Interviewer: The target is an AsnC family transcriptional regulator from Roseobacter.

Its sequence is: MATCVFIQIRCTPGTTYQVAEEIALREIHSELYSTSGDYDLLMKLYIPDGADVGKYINENLLDIKGIERSLTTMTFKVF

The starting minibinder is: SPYEIVVLVDFDRPPSPRLRRRVLRRALRAGERLRREIEERFGVEVEVEMYVSEDPDFDIEEFFFNPEPVGLERVRVEDLD

Computed backbone of the complex, before any changes:
């Protein structure tokens, strides 16, 4: 069962472009969007088979500078 | 806390009670693992909320990109034991 994660990110004012570029450099997202409202970015990513979902997110995403808030939605699709 | 976690389980059709419980428990364990890693790394309290859909018409991606009212059920974690 593949795990898809959506992450809504609120960036420190003025840093959204830099945060988005860092995400792109890490090549871990499937899709990345600029959004309005309470969050600045919406990211979709797939967690690799055999990976610990929490550890994967923590090791690959949460050390990016410029993130003030995040909402991580871990989705589990069951057919 | 600046870090929030939602666990969302999307069944394409209503599951048996046994399958539902097994999947929800597995999903909750994944969310709790992320919570622990964030709490250890950043020294903050993180809340995990769980939601389920059993509606064949629910589309997770449509919810994020074309927000329409959807029937999501909030799951009380204590009910999973």
């Amino acid at each position: 069962m593949a795990t898809c994660v959506f992450i809504q990110i609120r960036c420190t004012p003025g840093t959204t472009y830099q945060v988005a570029e860092e995400i792109a450099l890490r090549e871990i997202h499937s899709e990345l969007y600029s959004t309005s409202g309470d969050y600045d970015l919406l990211m979709k990513l797939y967690i690799p088979d055999g990976a610990d979902v929490g550890k994967y997110i923590n090791e690959n995403l949460l050390d990016i500078k410029g993130i003030e808030r995040s909402l991580t939605t871990m989705t589990f699709k069951v057919f | 806390s600046p870090y929030e976690i939602v666990v969302l389980v999307d069944f394409d059709r209503p599951p048996s009670p046994r399958l539902r419980r097994r999947v929800l428990r597995r999903a909750l364990r994944a969310g709790e693992r992320l919570r622990r890693e964030i709490e250890e790394r950043f020294g903050v309290e993180v809340e995990v909320e769980m939601y389920v859909s059993e509606d064949p018409d629910f589309d997770i991606e449509e919810f994020f990109f074309n927000p329409e009212p959807v029937g999501l059920e909030r799951v009380r974690v204590e009910d999973l034991d």

Designer: Every structure and outcome here comes from comparing computed models, and none is measured.

Interviewer: What consequence do the binder swaps E4R, R41D and F65N have for binding?

Designer: Essentially none is predicted, so the starting design remains the parent, the one we build on. On the binder's first strand, R4 keeps the backbone hydrogen bonds to target S70 and T72 and adds contact with L71. In its helices, D41 still bonds to target N58 but leaves D63, and N65 gives up target Y33 and L42. Gains and losses may cancel.

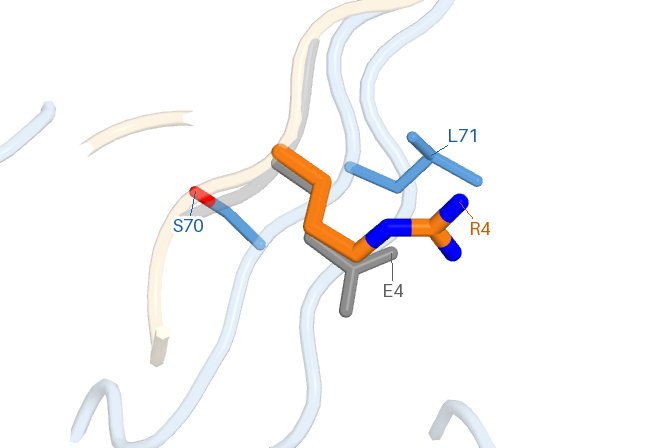
E4R beside target S70 and L71, with the old side chain gray, the new one orange and target residues blue. The close-ups each come from a single predicted structure, whose polar contacts are dashed; the discussion ignores those that don't recur across predictions.

Interviewer: R26A, A27M and E37Y: keep or toss, binding-wise?

Designer: Either, as predicted binding is similar, and the parent stays. All three sit on the binder's first helix. A26 drops a glancing contact with target M1, while M27 reaches that residue as well as target F76. Y37 lies against target G54, K55 and N58 but lacks the glutamate's hydrogen bond to N58. The added bulk brings no apparent net benefit.

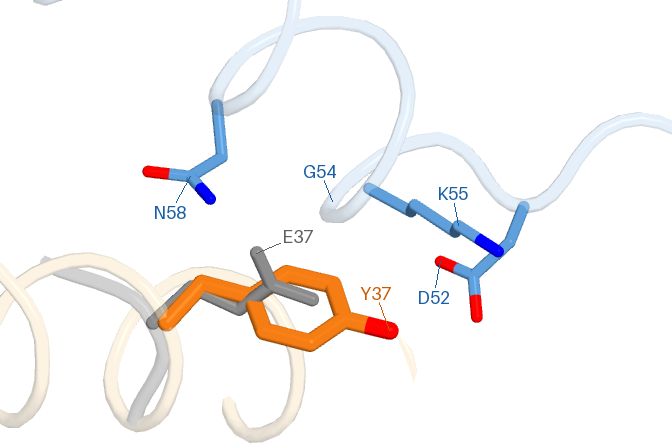
E37Y with target D52, G54, K55 and N58.

Interviewer: For the E4D variant, in which direction does binding move?

Designer: Neither way in the prediction, so it isn't adopted. Aspartate makes the same backbone hydrogen bonds to target S70 and T72 as glutamate. Strands pair through their main chains, which probably explains why a shorter side chain matters little.

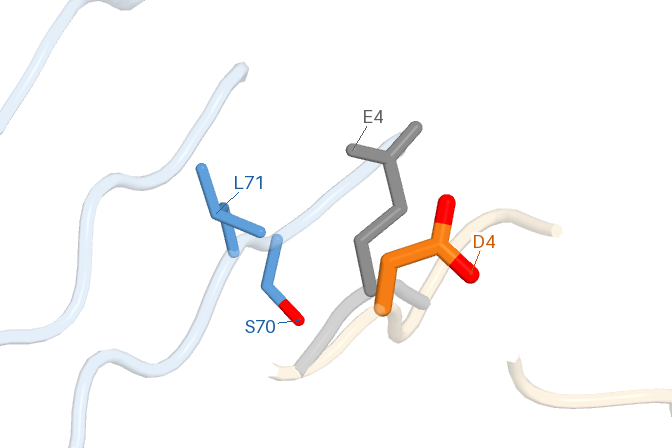
E4D next to target S70 and L71.

Interviewer: Does the I38T variant bind more tightly or more loosely than the parent?

Designer: More tightly, by prediction, and it becomes the parent. On the first helix, isoleucine rests against target L62, whereas threonine hydrogen-bonds to target N58. A small hydroxyl-bearing side chain plausibly suits that amide. The surroundings shift too, and may contribute: binder Y3 now meets target L62, binder L8 meets target T73, and binder L34 trades target G54 and T72 for V53. Binder E37 loses its own bond to N58.

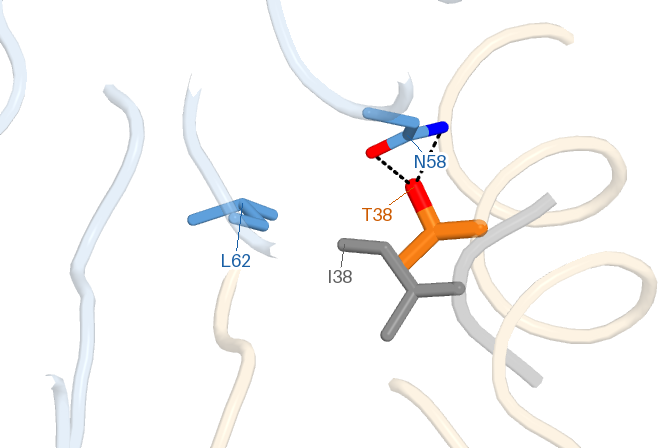
I38T with target N58 and L62.

Interviewer: Could D81N weaken the interaction?

Designer: Unlikely; it is expected to stay similar, and the parent keeps D81. This is the binder's last residue, and neither the acid nor the amide makes lasting contact with the target.

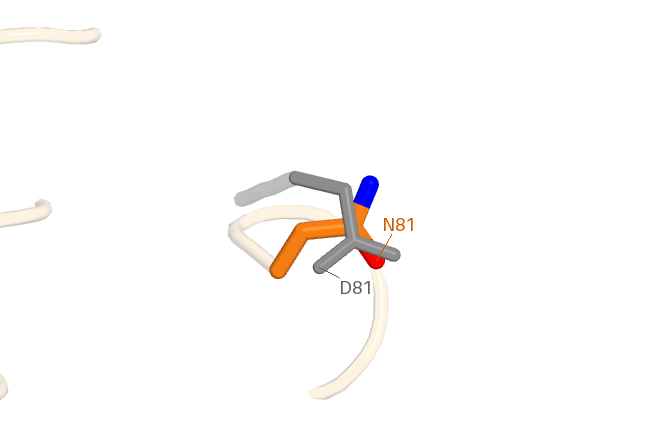
D81N, with no target residue near enough to draw.

Interviewer: What do I5S, V7I and L8E together do to binding?

Designer: Predicted binding becomes far weaker, and the variant is dropped. In the parent's strand, I5 grazes target L71 and T72, V7 touches target F76, and L8 lies against target T73 while its backbone pairs with M74 and F76. The variant cannot be placed reliably on the target, so its contacts are unknown. A charge in place of L8 may be costly, or serine may undermine the binder's fold, but no single swap can be blamed.

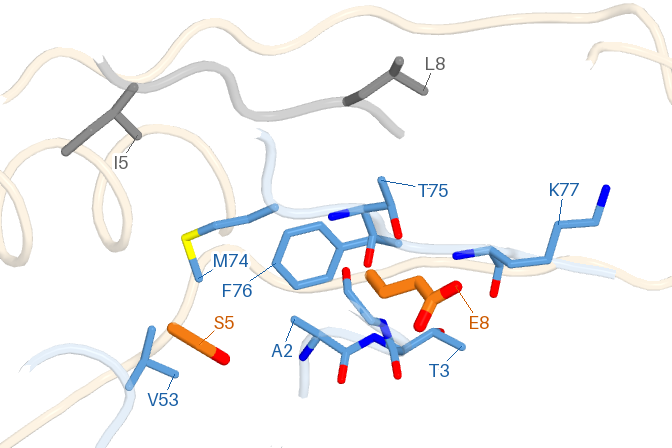
L8E and I5S overlaid on the parent's pose, near target residues including V53, M74, T75 and F76.

Interviewer: Y3F: keep or toss?

Designer: Either; modelled binding is unaffected, so the parent stands. Both rings, near the start of the binder's strand, lean on target L62, suggesting that the tyrosine hydroxyl adds little.

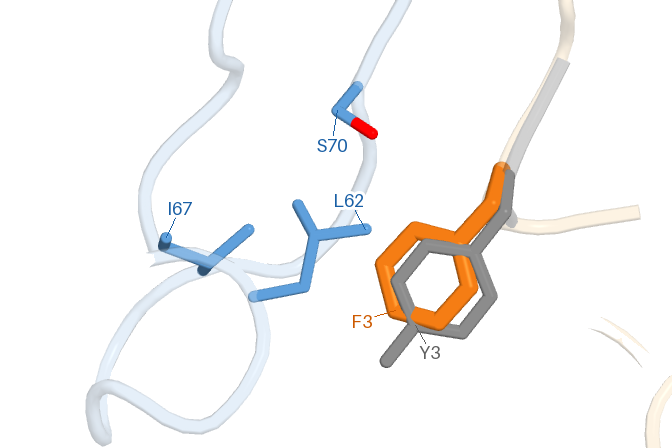
Y3F with target L62, I67 and S70.

Interviewer: Which way does binding go with E4Q?

Designer: No real change is predicted, and E4 stays. Glutamine removes the charge but preserves the backbone bonds to target S70 and T72. As with aspartate, the main chain seems to do the work.

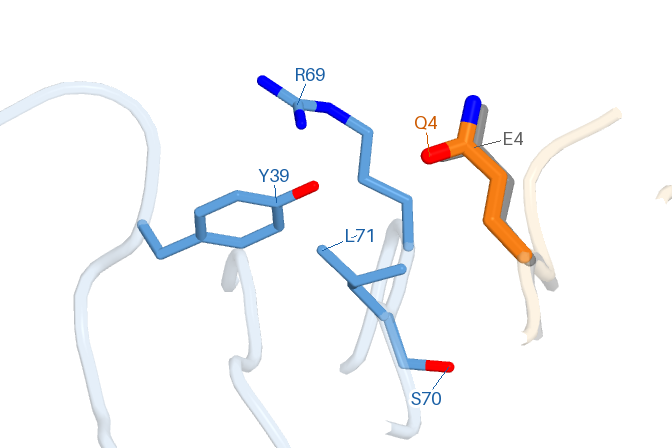
E4Q among target Y39, R69, S70 and L71.

Interviewer: Is a variant with Y3F, V6G and E37Q tighter or looser than the parent?

Designer: Neither; it is predicted to bind about as well and is set aside. Binder F3 still touches target L62. Binder E37 bonds to the backbone of target G54 but sits near the like charge of D52, whereas Q37 hydrogen-bonds to that aspartate. Binder G6 keeps the pairing with target T72 and M74 but loses valine's packing against L71 and T73, which could offset any relief of repulsion.

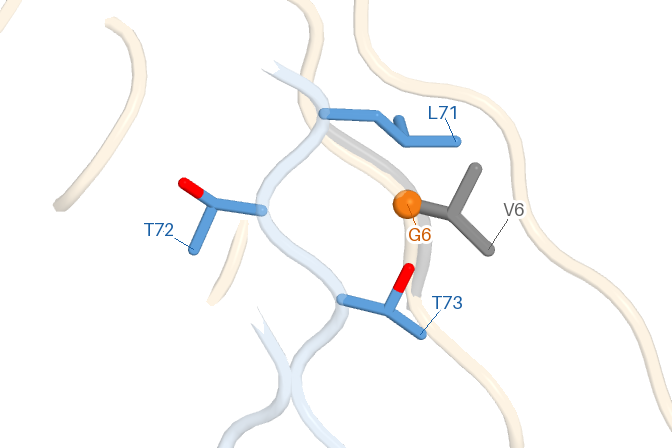
V6G opposite target L71, T72 and T73.

Interviewer: Could L8M loosen the binder's hold?

Designer: Probably not; the computed binding is similar, and L8 stays. Methionine, like leucine, touches target T73 and keeps the backbone bonds to M74 and F76. Another hydrophobic side chain of similar size appears to serve equally well on this strand.

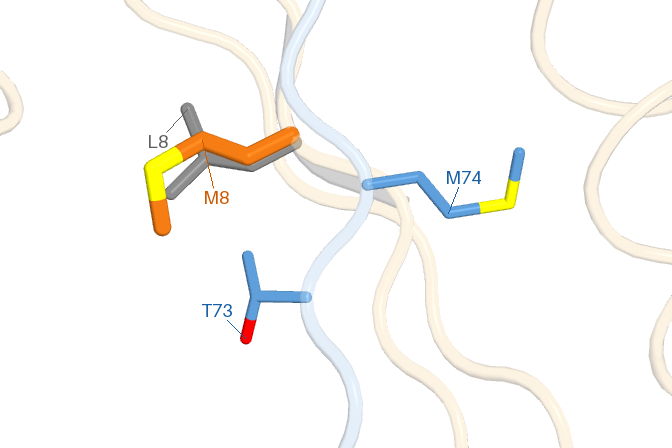
L8M beside target T73 and M74.

Interviewer: What consequence does R26D have?

Designer: None to speak of in the prediction, so the parent is unchanged. In this parent the arginine rests against target M1, and aspartate loses that contact. Since even reversing the charge is tolerated, this helix position looks peripheral.

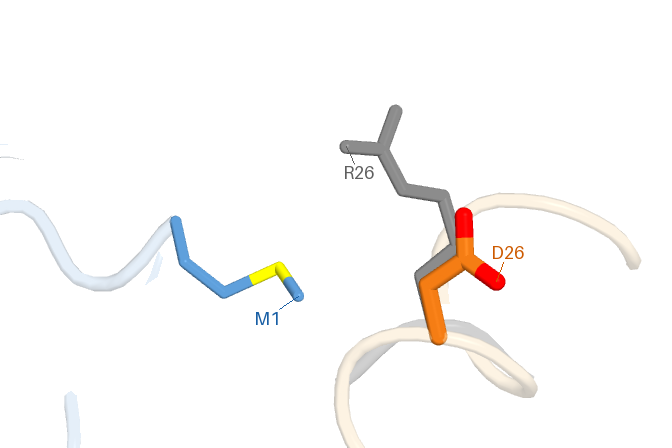
R26D near target M1.

Interviewer: E4D, V6G and L34F: keep or toss?

Designer: Either; predicted binding is level, and they aren't taken up. Binder D4 gains a salt bridge to target R69. On the first helix, L34 touches target V53 and M74, and the larger F34 adds G54, I57 and T72. Binder G6 again loses contact with target L71 and T73, and glycine generally favors strands less than valine does, so it may mask a gain.

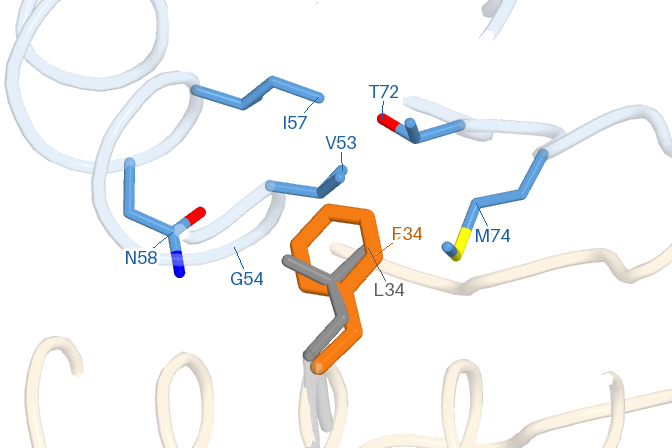
L34F among target V53, G54, I57, N58, T72 and M74.

Interviewer: For F65Y, what is the direction of any change?

Designer: There is no predicted shift, so F65 remains. On the binder's second helix, tyrosine keeps the contacts with target Y33 and L42, adds F6 and hydrogen-bonds to E31. Meanwhile binder E61 loses touch with target F6. The new bond may only repay the cost of taking its polar groups out of water.

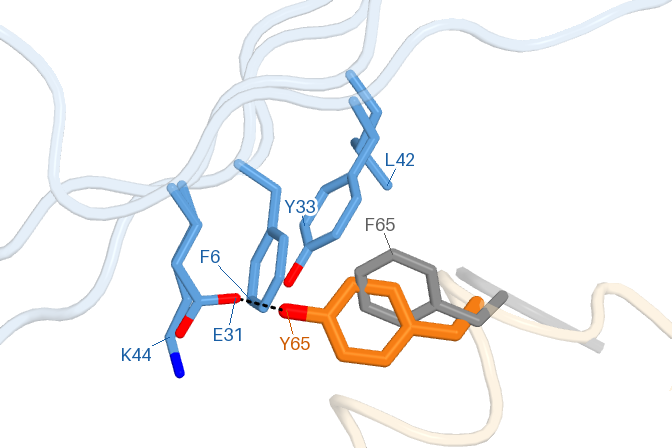
F65Y with target F6, E31, Y33, L42 and K44.

Interviewer: With Y3F, L34F and E37Q, does the binder hold more tightly or more loosely?

Designer: More tightly, as modelled, and all three join T38 in the new parent. F3 keeps target L62. F34 gives up leucine's contact with target V53 but spans G54, I57, T72 and M74. Q37 loses the bond to target G54 and replaces a like-charge encounter with target D52 by a hydrogen bond.

Fuller packing and less repulsion are plausible reasons. Y3F is neutral alone, and neither of the others is isolated, so the credit goes to the set. Their earlier appearances both include V6G, which fits the idea that glycine hides a benefit.

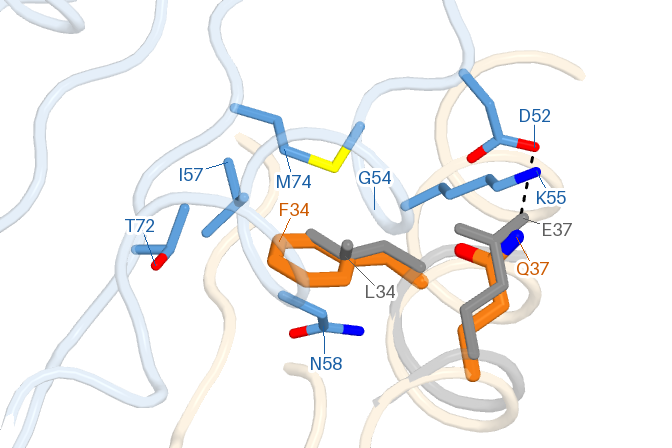
L34F and E37Q with target residues including D52, G54, I57, T72 and M74.

Interviewer: Could V7Q weaken the interaction?

Designer: Unlikely; predicted binding holds steady, and the parent keeps valine. Glutamine retains the contact with target F76 and also reaches M74. Its methylene groups may supply enough nonpolar surface to stand in for valine.

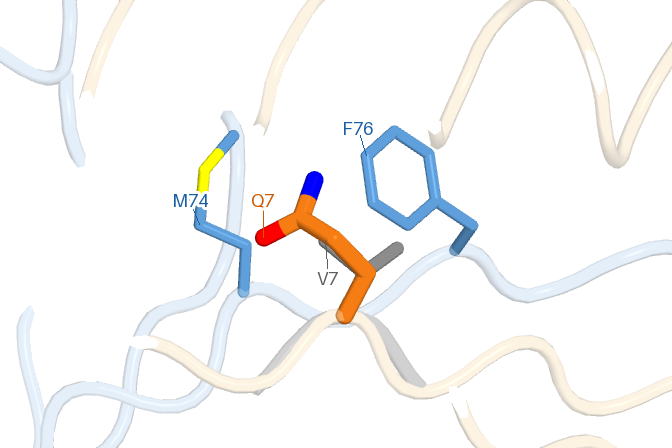
V7Q beside target M74 and F76.

Interviewer: What does F3S do to binding?

Designer: Binding is predicted to weaken, so F3 stays. Serine hydrogen-bonds to target R69 and the backbone of S70, but the ring's contact with target L62 is gone. The binder's tip rearranges, with P2 moving against that leucine and losing its backbone bond to target S70. Since tyrosine and phenylalanine both work, covering the leucine with a ring seems worth more than these polar bonds.

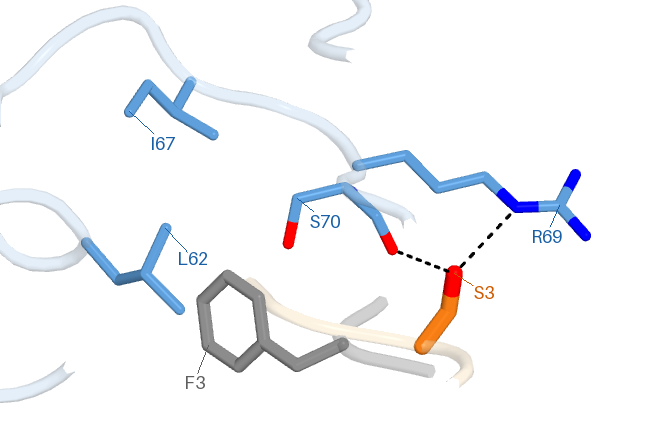
F3S with target L62, I67, R69 and S70.

Interviewer: F34M: keep or toss?

Designer: Either, with computed binding about the same, so F34 is retained. Methionine still meets target G54, I57 and T72, though it misses M74. This patch apparently accepts a large hydrophobic side chain without needing an aromatic one.

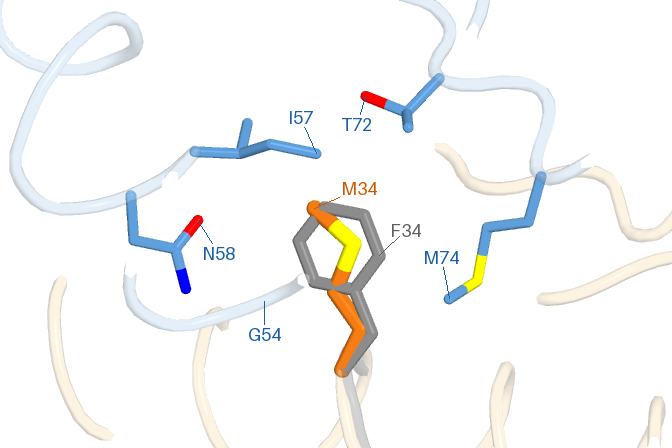
F34M among target G54, I57, N58, T72 and M74.

Interviewer: In which direction do P2E, F11L and F34K take binding?

Designer: Sharply downward in the prediction, and they are discarded. Binder E2 adds a backbone bond to target E68 alongside S70. Binder L11 still touches target V78, but neighboring D12 loses its backbone bond there. Binder K34 keeps target G54, I57 and M74, loses T72 and bonds to N58.

Those contacts hardly explain so large a drop. Burying lysine's charge where leucine, phenylalanine and methionine fit is a likely cost, though the other swaps may share the blame.

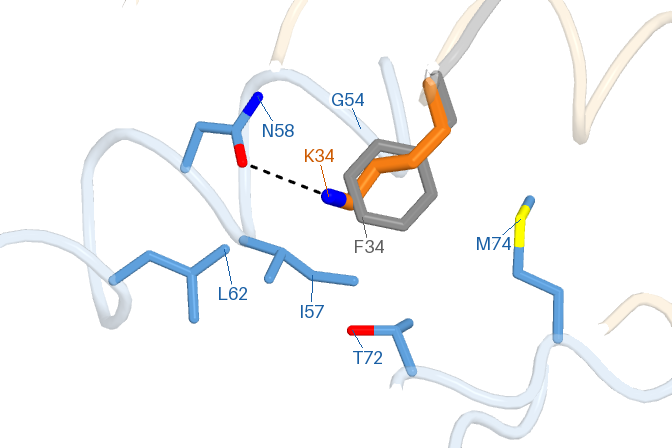
F34K with target G54, I57, N58, L62, T72 and M74.

Interviewer: Does the F42Y variant bind more tightly or more loosely than the parent?

Designer: Neither, by prediction, and F42 stays. On the first helix, both rings lie against target N58, L62 and D63. Tyrosine adds hydrogen bonds to the backbone of N58 and D63, which perhaps just replace bonds to water.

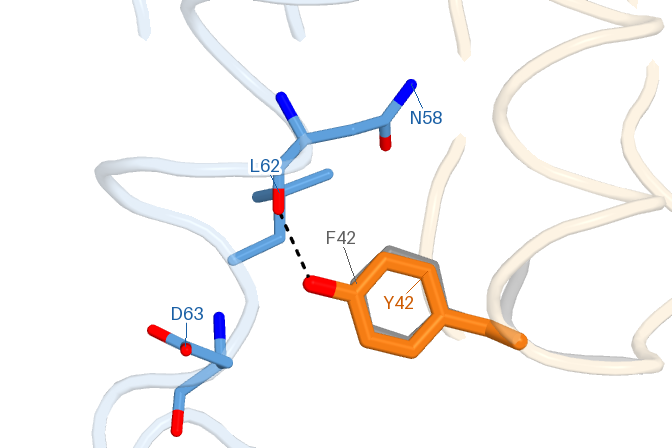
F42Y beside target N58, L62 and D63.

Interviewer: Which design comes out best overall?

Designer: The one carrying Y3F, L34F, E37Q and I38T. It is predicted to bind better than the start, with a confidently modelled interface.

Its sequence is: SPFEIVVLVDFDRPPSPRLRRRVLRRALRAGERFRRQTEERFGVEVEVEMYVSEDPDFDIEEFFFNPEPVGLERVRVEDLD

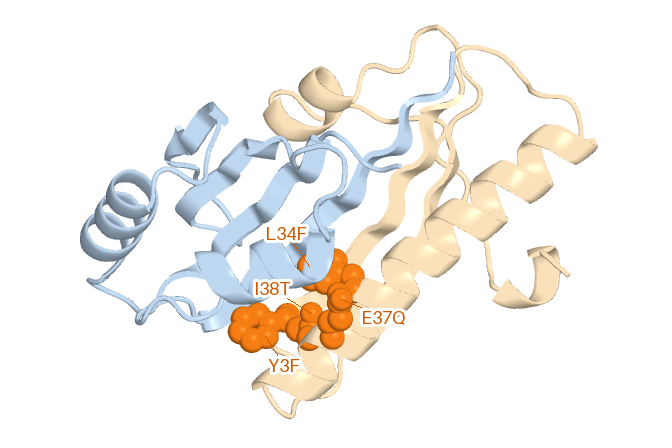
The final complex, with the target pale blue, the binder pale orange and side chains that differ from the start as orange spheres.

Interviewer: What does this target want from a binder?

Designer: The predictions favor a strand whose backbone, at binder positions 2, 4, 6, 8, 10 and 12, pairs along target S70 to V78. Position 4 accepts varied side chains, while valine at 6 and leucine or methionine at 8 cover target T73. Binder V7, V9, A27 and A30 surround target F76, and binder D10 forms a salt bridge with target K77.

Beside that pairing, they favor an aromatic ring at binder position 3 for target L62, a large hydrophobic residue at 34 for the patch around target I57, and threonine at 38 for target N58. A neutral amide at 37, facing target D52, belongs to the favored combination. The binder's second helix sets I60 and F64 against target F6, though no swap probes those two.

They argue against serine at 3, and against combinations that put a charge at 8 or 34. Extra hydrogen bonds from tyrosine at 42 or 65 bring no predicted gain, so the models favor preserving the strand pairing and the hydrophobic packing around it ahead of simply adding polar contacts.